Side-chain requirements of an antibody interface with a helix-turn-helix domain-containing protein

The target was a helix-turn-helix domain-containing protein from Actinomycetota, possibly a single domain of it, with the sequence: MEDIGQRLKELRQSRKLSMRKVSEASGFSISFLSKLENGKSSITIKNLIKLLNFYGVTLADIFSGEVVRKIAFPKEERKKVDSPESVTLELLVDESDVEMEPLLGTFKAHARYMDPIEHGGEEFAMVLKGEFRFELGDTAHHLREGDCVYFQGQQSHSWENLSGEEGSLLMVITPPSV

The starting binder was an antibody Fv with these heavy and light variable domains: VH: QVQLVQSGAEVKKPGSSVKVSCKASGGTLRHGAVSWVRQAPGQGLEWMGWIHPYDSYTNYAQKFQGRVIITADESSNTAYMELNSLKSEDTAVYYCAKRQRRLEDSDGEPVKQRGDIWGQGTMVTVSS VL: DIVLTQTPLSLPVSLGDQASISCRSSQSLSDWNWNNYLHWYLQKPGQSPKLLIYKTSNRASGVPDRFSGSGSGTDFTLKISRVEAEDLGVYFCSQLDQNGRWTFGAGTKLELK

The predicted pose of the binder on its target:
Amino acid sequence: MEDIGQRLKELRQSRKLSMRKVSEASGFSISFLSKLENGKSSITIKNLIKLLNFYGVTLADIFSGEVVRKIAFPKEERKKVDSPESVTLELLVDESDVEMEPLLGTFKAHARYMDPIEHGGEEFAMVLKGEFRFELGDTAHHLREGDCVYFQGQQSHSWENLSGEEGSLLMVITPPSV
Amino acid sequence: QVQLVQSGAEVKKPGSSVKVSCKASGGTLRHGAVSWVRQAPGQGLEWMGWIHPYDSYTNYAQKFQGRVIITADESSNTAYMELNSLKSEDTAVYYCAKRQRRLEDSDGEPVKQRGDIWGQGTMVTVSS
Amino acid sequence: DIVLTQTPLSLPVSLGDQASISCRSSQSLSDWNWNNYLHWYLQKPGQSPKLLIYKTSNRASGVPDRFSGSGSGTDFTLKISRVEAEDLGVYFCSQLDQNGRWTFGAGTKLELK
């Protein structure tokens, strides 16, 4: 399990990088990178550190096996945040080690939802489908498909799907609340 | 799992101040609110306020407005509660707490359970 | 502010008894604002409170199925089907209001006769 070449291959692939791009950016030849990833060549600690710095990871990370960060998040793997039955809130990324929490909110016709007060920070949202009322403090905003809001999360705020059909919102919160 | 460890017990005179610390380990204090709750001997739980450590936004219970100051230091992963102008009625165990929201996978199986994380409590005794 | 009224304040029991604790909220809860849902805590002697039931009827992690919660509107109940020694302590209901203020009932002490 200590195959450094395989771990480097997983790193490159998780970043969606070709060997050509890694070669151009790092200065290592494509031949060397290929042999290294396939376990057919060794690498000095100095050169390993240079390569890991390009990937943005530490020597400790690569040896622990915790270094590869997932980039693509298939729709089928989404996790759900606890919510009222009329609204489904799905995390669009994994919940660990991120400062941005993107959520897809799917609202049944006329469904309402008040965000948890404890998330604080900043929030951005965009209407993906349908029409929504957004309330923040004493003000209300009628939002149509493609409309956005940005606000500080300290104030009480809520959403209502104004449509007789299912609606949806993209919501991005920082910092994460889950 | 995040754990909250509080500073030790204190004995104070009326009119003085106390500052209780709450250090998080095994996770960051930055995400979500940190609440402070107290309990006088033989009494119920009384919420004092919370802070969002990310932006230092605070919300205080009306009873403590003007006497309580809640702060957070992200670099040390620590929240603080300071209570001023102490009276004998302020003798209590002081707790910090965070809530953890429930998270389910696509099959409906829990990934994170709903729970609360409480510090061990800090006894503050106010006597002359 | 929301006021939570618990009854009884003291509940003497024998081991194996069924126990029932009531909590009444001064404001009706709404399904869409889940911040307003009622929760139950258990505090054992010398310990911090521990979440027992959340959102009226959902057991927290590690809570045995002998604990159940129910209710709607303003009236809520916690039941223990068969009291065990580890269940002794003080039970609190709690609620967040629309401004994130955390409110607790006065507590119900479950104790041996």

Residues are numbered sequentially along each chain, without an antibody numbering scheme. All structures were modeled, so every effect on binding described here is a prediction and not a measurement.

In the starting model, heavy CDR-H3 ran along the target's Lys79–Val81 strand and the adjoining Asp82, pairing backbone to backbone. CDR-H1 and CDR-H2 covered target Glu99, the helical turn around Glu118, the Gly120–Gly121 loop and the tail around Pro175. Light CDR-L1 lay over target Pro84 and the stretch from Arg112 to Pro116. Each trial was compared with the parent sequence, meaning the best design up to that point.

Trial 1 introduced heavy Y54F+D55N+D105L, and predicted affinity fell sharply. In CDR-H2, heavy Tyr54 had rested on target Gly121 and Pro175, while heavy Asp55 had hydrogen-bonded to the Gly121 backbone. Heavy Asp105 had only grazed target Arg78 and Lys79. The mutations removed a hydroxyl and two negative charges, but the variant could not be placed reliably on the target, leaving the cause unresolved.

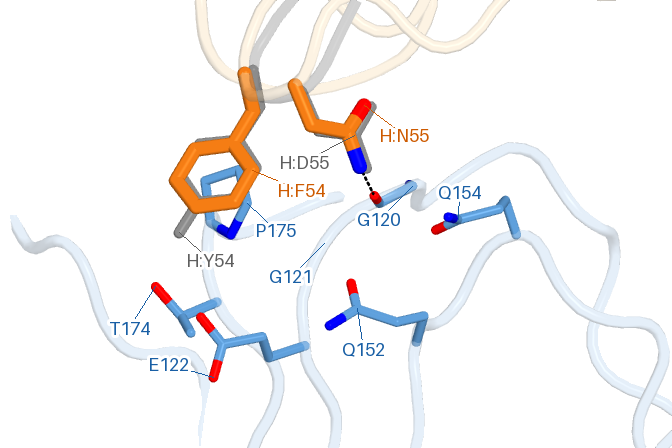
Heavy Y54F+D55N near target Gly121, Gln152 and Pro175, with old side chains in gray, new ones in orange and target residues in blue. Only one of the repeated predictions is pictured each time, with dashes for its possible hydrogen bonds; the text counts only contacts that most of the models share.

The variant in trial 2, heavy D55K+Y57N+L103D, was expected to be a much weaker binder. Heavy Leu103 had lain against target Lys79, Val81, Leu91 and Glu95, and heavy Tyr57 against target Gln154. Placing a carboxylate in the partly nonpolar site of Leu103 was plausibly costly, although the charge reversal at heavy 55 or the lost ring could also have mattered. No dependable pose emerged.

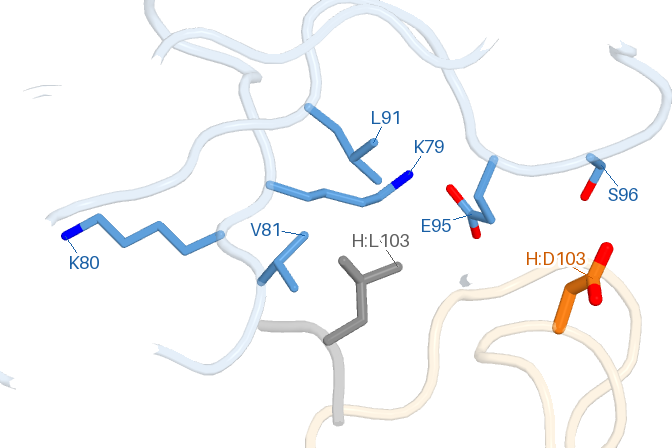
Heavy L103D, laid onto the earlier design's pose, near target Lys79, Val81, Leu91 and Glu95.

In trial 3, heavy Y54G+R101S with light D31Y was predicted to be very harmful. Heavy Arg101 had hydrogen-bonded to the backbone of target Asp82 and leaned on target Val178, whereas light Asp31 had merely brushed target Pro84. Glycine and serine could hardly fill the space left by two large interface side chains, though the binding mode was too uncertain to confirm this explanation.

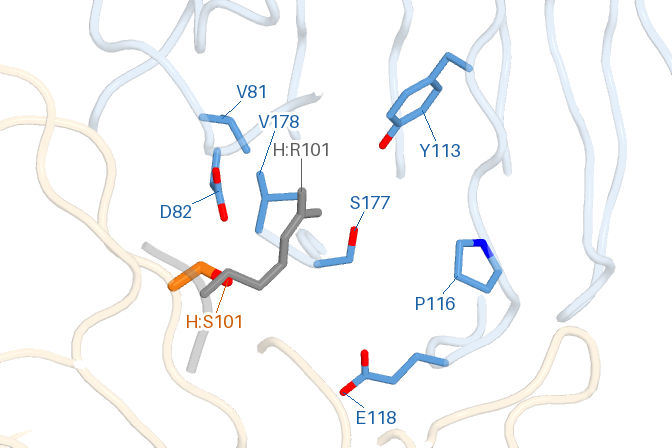
Heavy R101S near target Val81, Asp82 and Val178.

Trial 4 combined heavy R101Y with light D31I and was predicted to weaken binding greatly. Tyrosine kept bulk at heavy 101 but lacked arginine's charge and flexibility, hinting that size alone was insufficient there. However, no trustworthy pose was obtained, and light Asp31 had again been replaced alongside it.

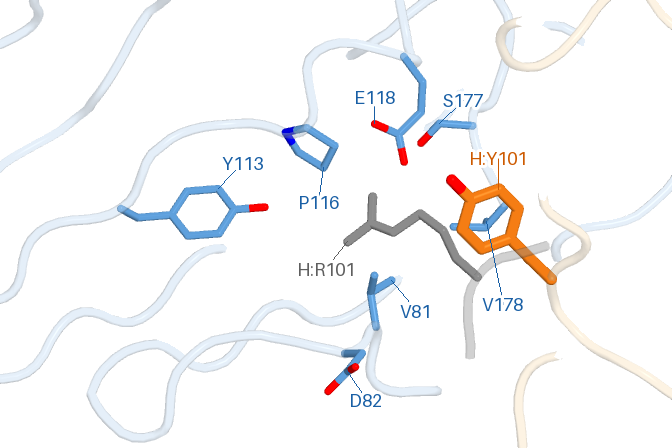
Heavy R101Y, laid onto the earlier design's pose, near target Val81, Asp82 and Val178.

With heavy H52L+L103I in trial 5, predicted affinity rose. Heavy His52 had hydrogen-bonded to the backbone of target Ile117 and Glu118; leucine gave up those bonds and packed against target Glu118, His119 and Gln154. Heavy Ile103 kept target Lys79 and Leu91, exchanging Val81 and Glu95 for Val178, while heavy Arg101 picked up Val81. A better nonpolar fit may have outweighed the lost bonds. Both mutations entered the parent sequence.

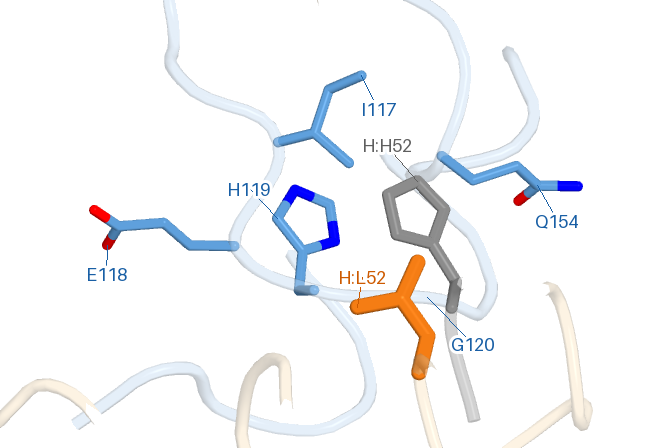
Heavy H52L near target Ile117, Glu118, His119 and Gln154.

Trial 6 tested heavy R102I+E104Y with light Q98Y, which was predicted to be harmless but no real help. Heavy 102 and 104 kept their backbone bonds to target Asp82 and Lys80, respectively, as such bonds need no particular side chain. Heavy Tyr104 also packed on Asp82 and hydrogen-bonded to it, while light 98 touched target Met114 both before and after. Heavy Ser106 lost its bond to the target Glu76 backbone, perhaps offsetting the gain. The parent sequence was retained.

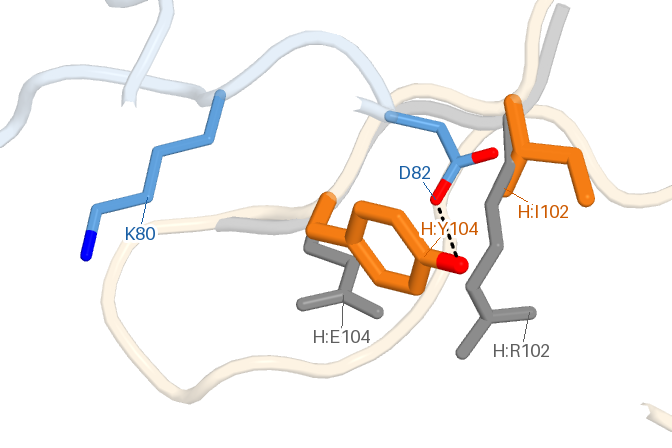
Heavy R102I+E104Y beside target Lys80 and Asp82.

Heavy D55N+R102I+E104Y, in trial 7, was expected to help. Heavy Tyr104 again engaged target Asp82, replacing a like-charged glutamate with a hydrogen-bond donor. Heavy Asn55 only skimmed target Gln152 and Gln154, and heavy Tyr54 took over the bond to the target Gly121 backbone. Heavy Trp50 and Arg30 gained packing on target Glu118 and Pro175, respectively, although heavy Leu52, Ile103 and Ser106 shed contacts. Comparison with trial 6 suggested that D55N contributed, but the two also differed at light 98. All three mutations were carried forward.

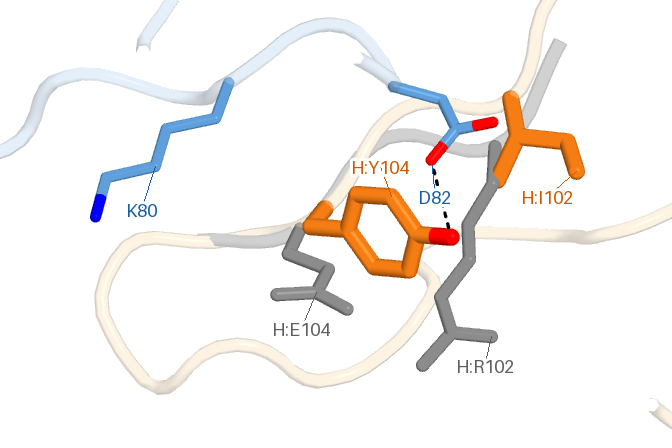
Heavy R102I+E104Y next to target Lys80 and Asp82.

Trial 8 made the single mutation light Q98Y, which was predicted to strengthen binding. In this parent sequence, light Gln98 of CDR-L3 scarcely reached target Met114 and Ile117. Tyrosine packed against Met114, a suitable partner for an aromatic ring, and light Tyr37 gained a hydrogen bond to target Asp82. The mutation was kept. Its presence in the neutral trial 6 suggested that its benefit depended on the accompanying residues.

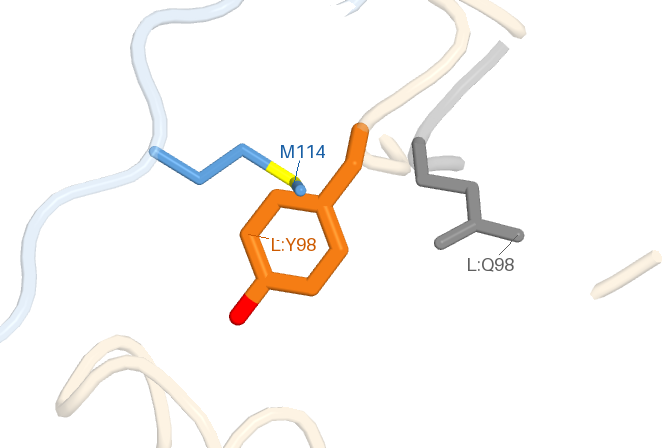
Light Q98Y beside target Met114.

For heavy Y57S with light Y37T, in trial 9, predicted affinity fell steeply. Heavy Ser57 hardly reached target Gln154, and light Thr37 lost the bond to target Asp82. Both replacements retained a hydroxyl but apparently lacked tyrosine's reach. Heavy Tyr54 also traded its bonds to target Gly121 and Gln152 for one to Glu122, suggesting a shift in CDR-H2.

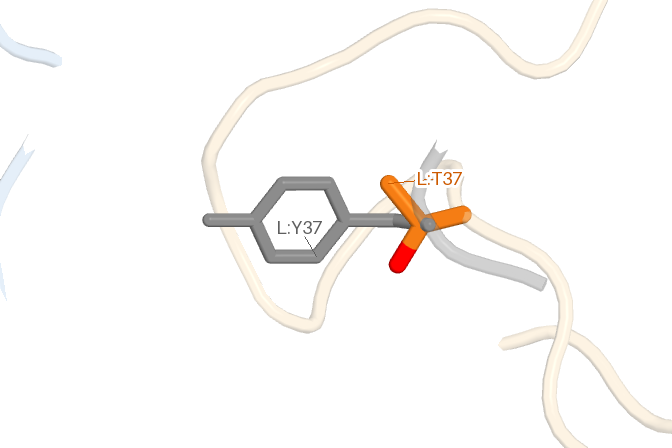
Light Y37T, with the old binder laid onto the new pose and no target residue close enough to be drawn.

Trial 10, heavy R30V+R99H+I103Y, was expected to hurt badly. Heavy Arg30 and Arg99 had formed salt bridges with target Glu99 and Glu118, respectively, which neither valine nor a mostly neutral histidine would readily replace. Tyrosine may also have crowded the space that heavy Ile103 had filled between target Lys79 and Val178. Without a reliable pose, these explanations remained tentative.

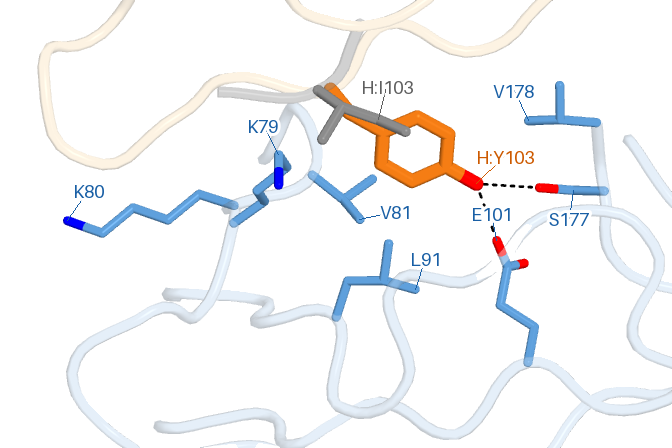
Heavy I103Y near target Lys79, Val81, Leu91 and Val178.

In trial 11, heavy R30L+G32Y+D107S gave what was expected to be a far weaker binder. Heavy Leu30 made no lasting contact, forfeiting the salt bridge to target Glu99, and heavy 107 stayed clear of the target. Heavy Tyr32 packed on target Val178 and bonded to its backbone, but heavy His31, Ala33 and Tyr54 lost hydrogen bonds to the backbone of target Val178, Glu118 and Gly121, respectively. A ring in place of glycine may have displaced these neighbors.

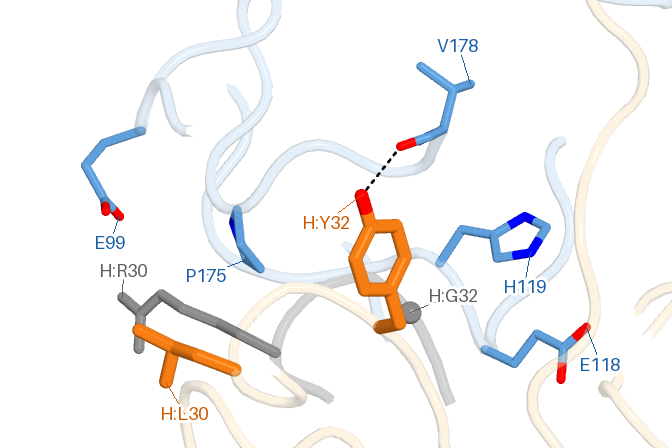
Heavy R30L+G32Y near target Glu99, Glu118, Pro175 and Val178.

Heavy L52P+I102V with light Y37W, in trial 12, was predicted to be strongly harmful. Heavy Val102 preserved the contacts with target Asp82, but heavy Pro52 largely withdrew from target Gly120. Light Trp37 lay across target Asp82, Ser83 and Pro84 without tyrosine's hydrogen bond. Heavy His31, Ala33 and Tyr54 lost the same bonds as in trial 11, and new bonds to the target backbone from heavy Arg101 and light Trp32 apparently did not compensate.

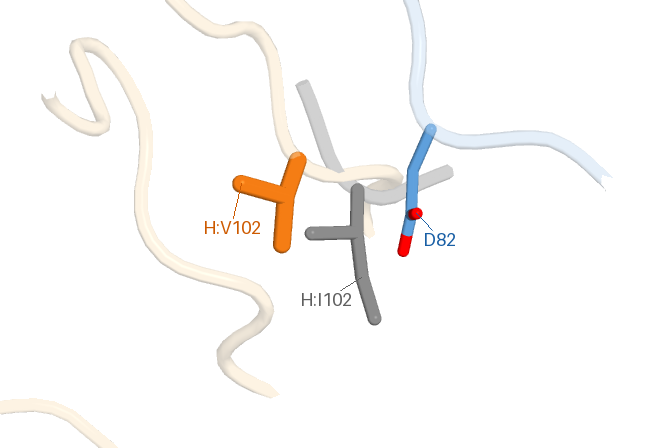
Heavy I102V beside target Asp82.

Trial 13 placed heavy S106W+D107P in CDR-H3, and predicted affinity fell. Both original residues had made little or no contact. Heavy Trp106 now packed on target Arg78 and heavy Pro107 grazed target Lys80, but heavy Val111 lost its contact with target Lys79. Added bulk and rigidity may have bent the loop away from its earlier fit.

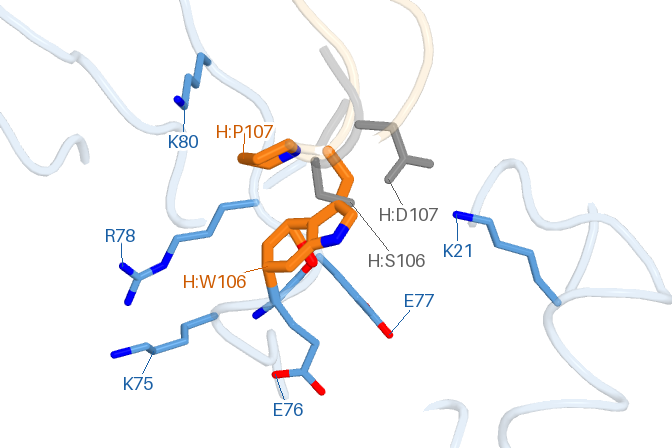
Heavy S106W+D107P near target Glu76, Glu77, Arg78 and Lys80.

Trial 14, heavy Y104K+V111I with light N33S, was predicted to weaken binding. Heavy Lys104 kept the backbone pairing and formed a salt bridge with target Asp82, and heavy Ile111 still touched target Lys79. However, light Ser33 lost asparagine's hydrogen bond to target Ser86, and light Tyr37 lost its bond to Asp82. These losses may have outweighed both the salt bridge and extra packing by heavy Ile103 and light Asn35.

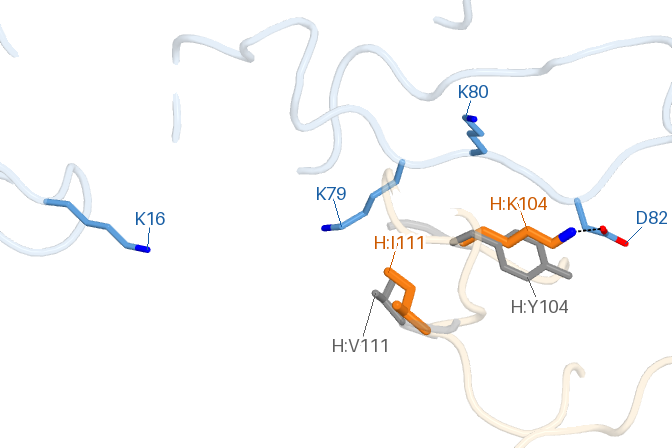
Heavy Y104K+V111I near target Lys79, Lys80 and Asp82.

With heavy L52A+R101H in trial 15, predicted affinity dropped by a large margin. In the parent sequence, heavy Arg101 had formed a salt bridge with target Asp115 and hydrogen bonds with target His119 and Ser177. Histidine kept only the packing on target Val81 and Val178, presumably lacking the necessary length and charge. Heavy Ala52 barely reached target Gly120, and heavy His31, Ala33 and Tyr54 again lost their bonds to the target backbone.

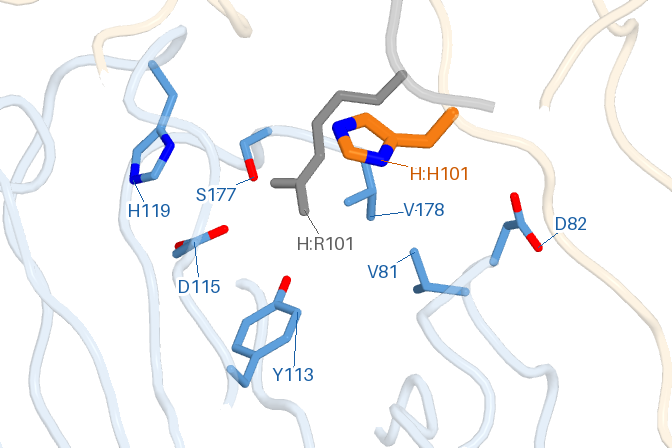
Heavy R101H near target Val81, Asp115, His119, Ser177 and Val178.

The best design overall came from trial 8 and carried heavy H52L+D55N+R102I+L103I+E104Y with light Q98Y. It was expected to be a much stronger binder than the starting Fv, and its interface was modeled with confidence. Its sequence was: VH: QVQLVQSGAEVKKPGSSVKVSCKASGGTLRHGAVSWVRQAPGQGLEWMGWILPYNSYTNYAQKFQGRVIITADESSNTAYMELNSLKSEDTAVYYCAKRQRIIYDSDGEPVKQRGDIWGQGTMVTVSS VL: DIVLTQTPLSLPVSLGDQASISCRSSQSLSDWNWNNYLHWYLQKPGQSPKLLIYKTSNRASGVPDRFSGSGSGTDFTLKISRVEAEDLGVYFCSQLDYNGRWTFGAGTKLELK

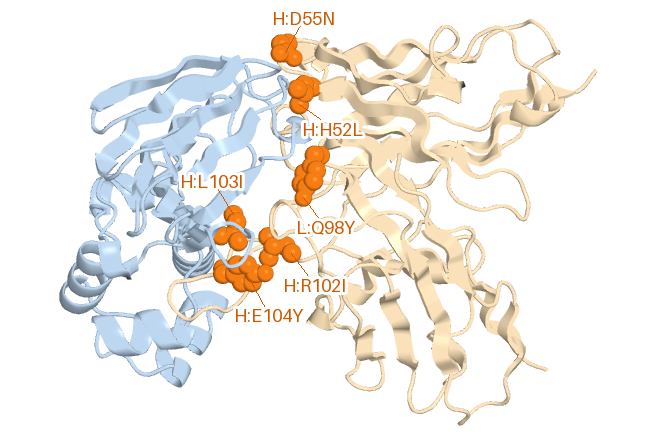
The whole final complex, with the target in pale blue, the binder in pale orange and side chains that differ from the start as orange spheres.

The predictions favored a CDR-H3 that paired its backbone with target Lys80 and Asp82, with a branched aliphatic residue at heavy 103 and with tyrosines at heavy 104 and light 37 bonding to Asp82. They favored arginines at heavy 30, 99 and 101, facing target Glu99, Glu118 and Asp115, respectively. Around target Gly120, Gly121 and Gln154, the preferred CDR-H2 had leucine at heavy 52, tyrosines at 54 and 57, and a neutral asparagine at 55. An aromatic ring at light 98 suited target Met114, and this was the only mutation tested alone, so the other preferences were inferred from combinations.

The predictions argued against replacing those arginines, shortening the contacting tyrosines, putting alanine or proline at heavy 52, or placing an acid or a large ring at heavy 103. Added bulk at heavy 32 or 106 also belonged to variants predicted to bind less well, in which new contacts came with the loss of existing ones nearby.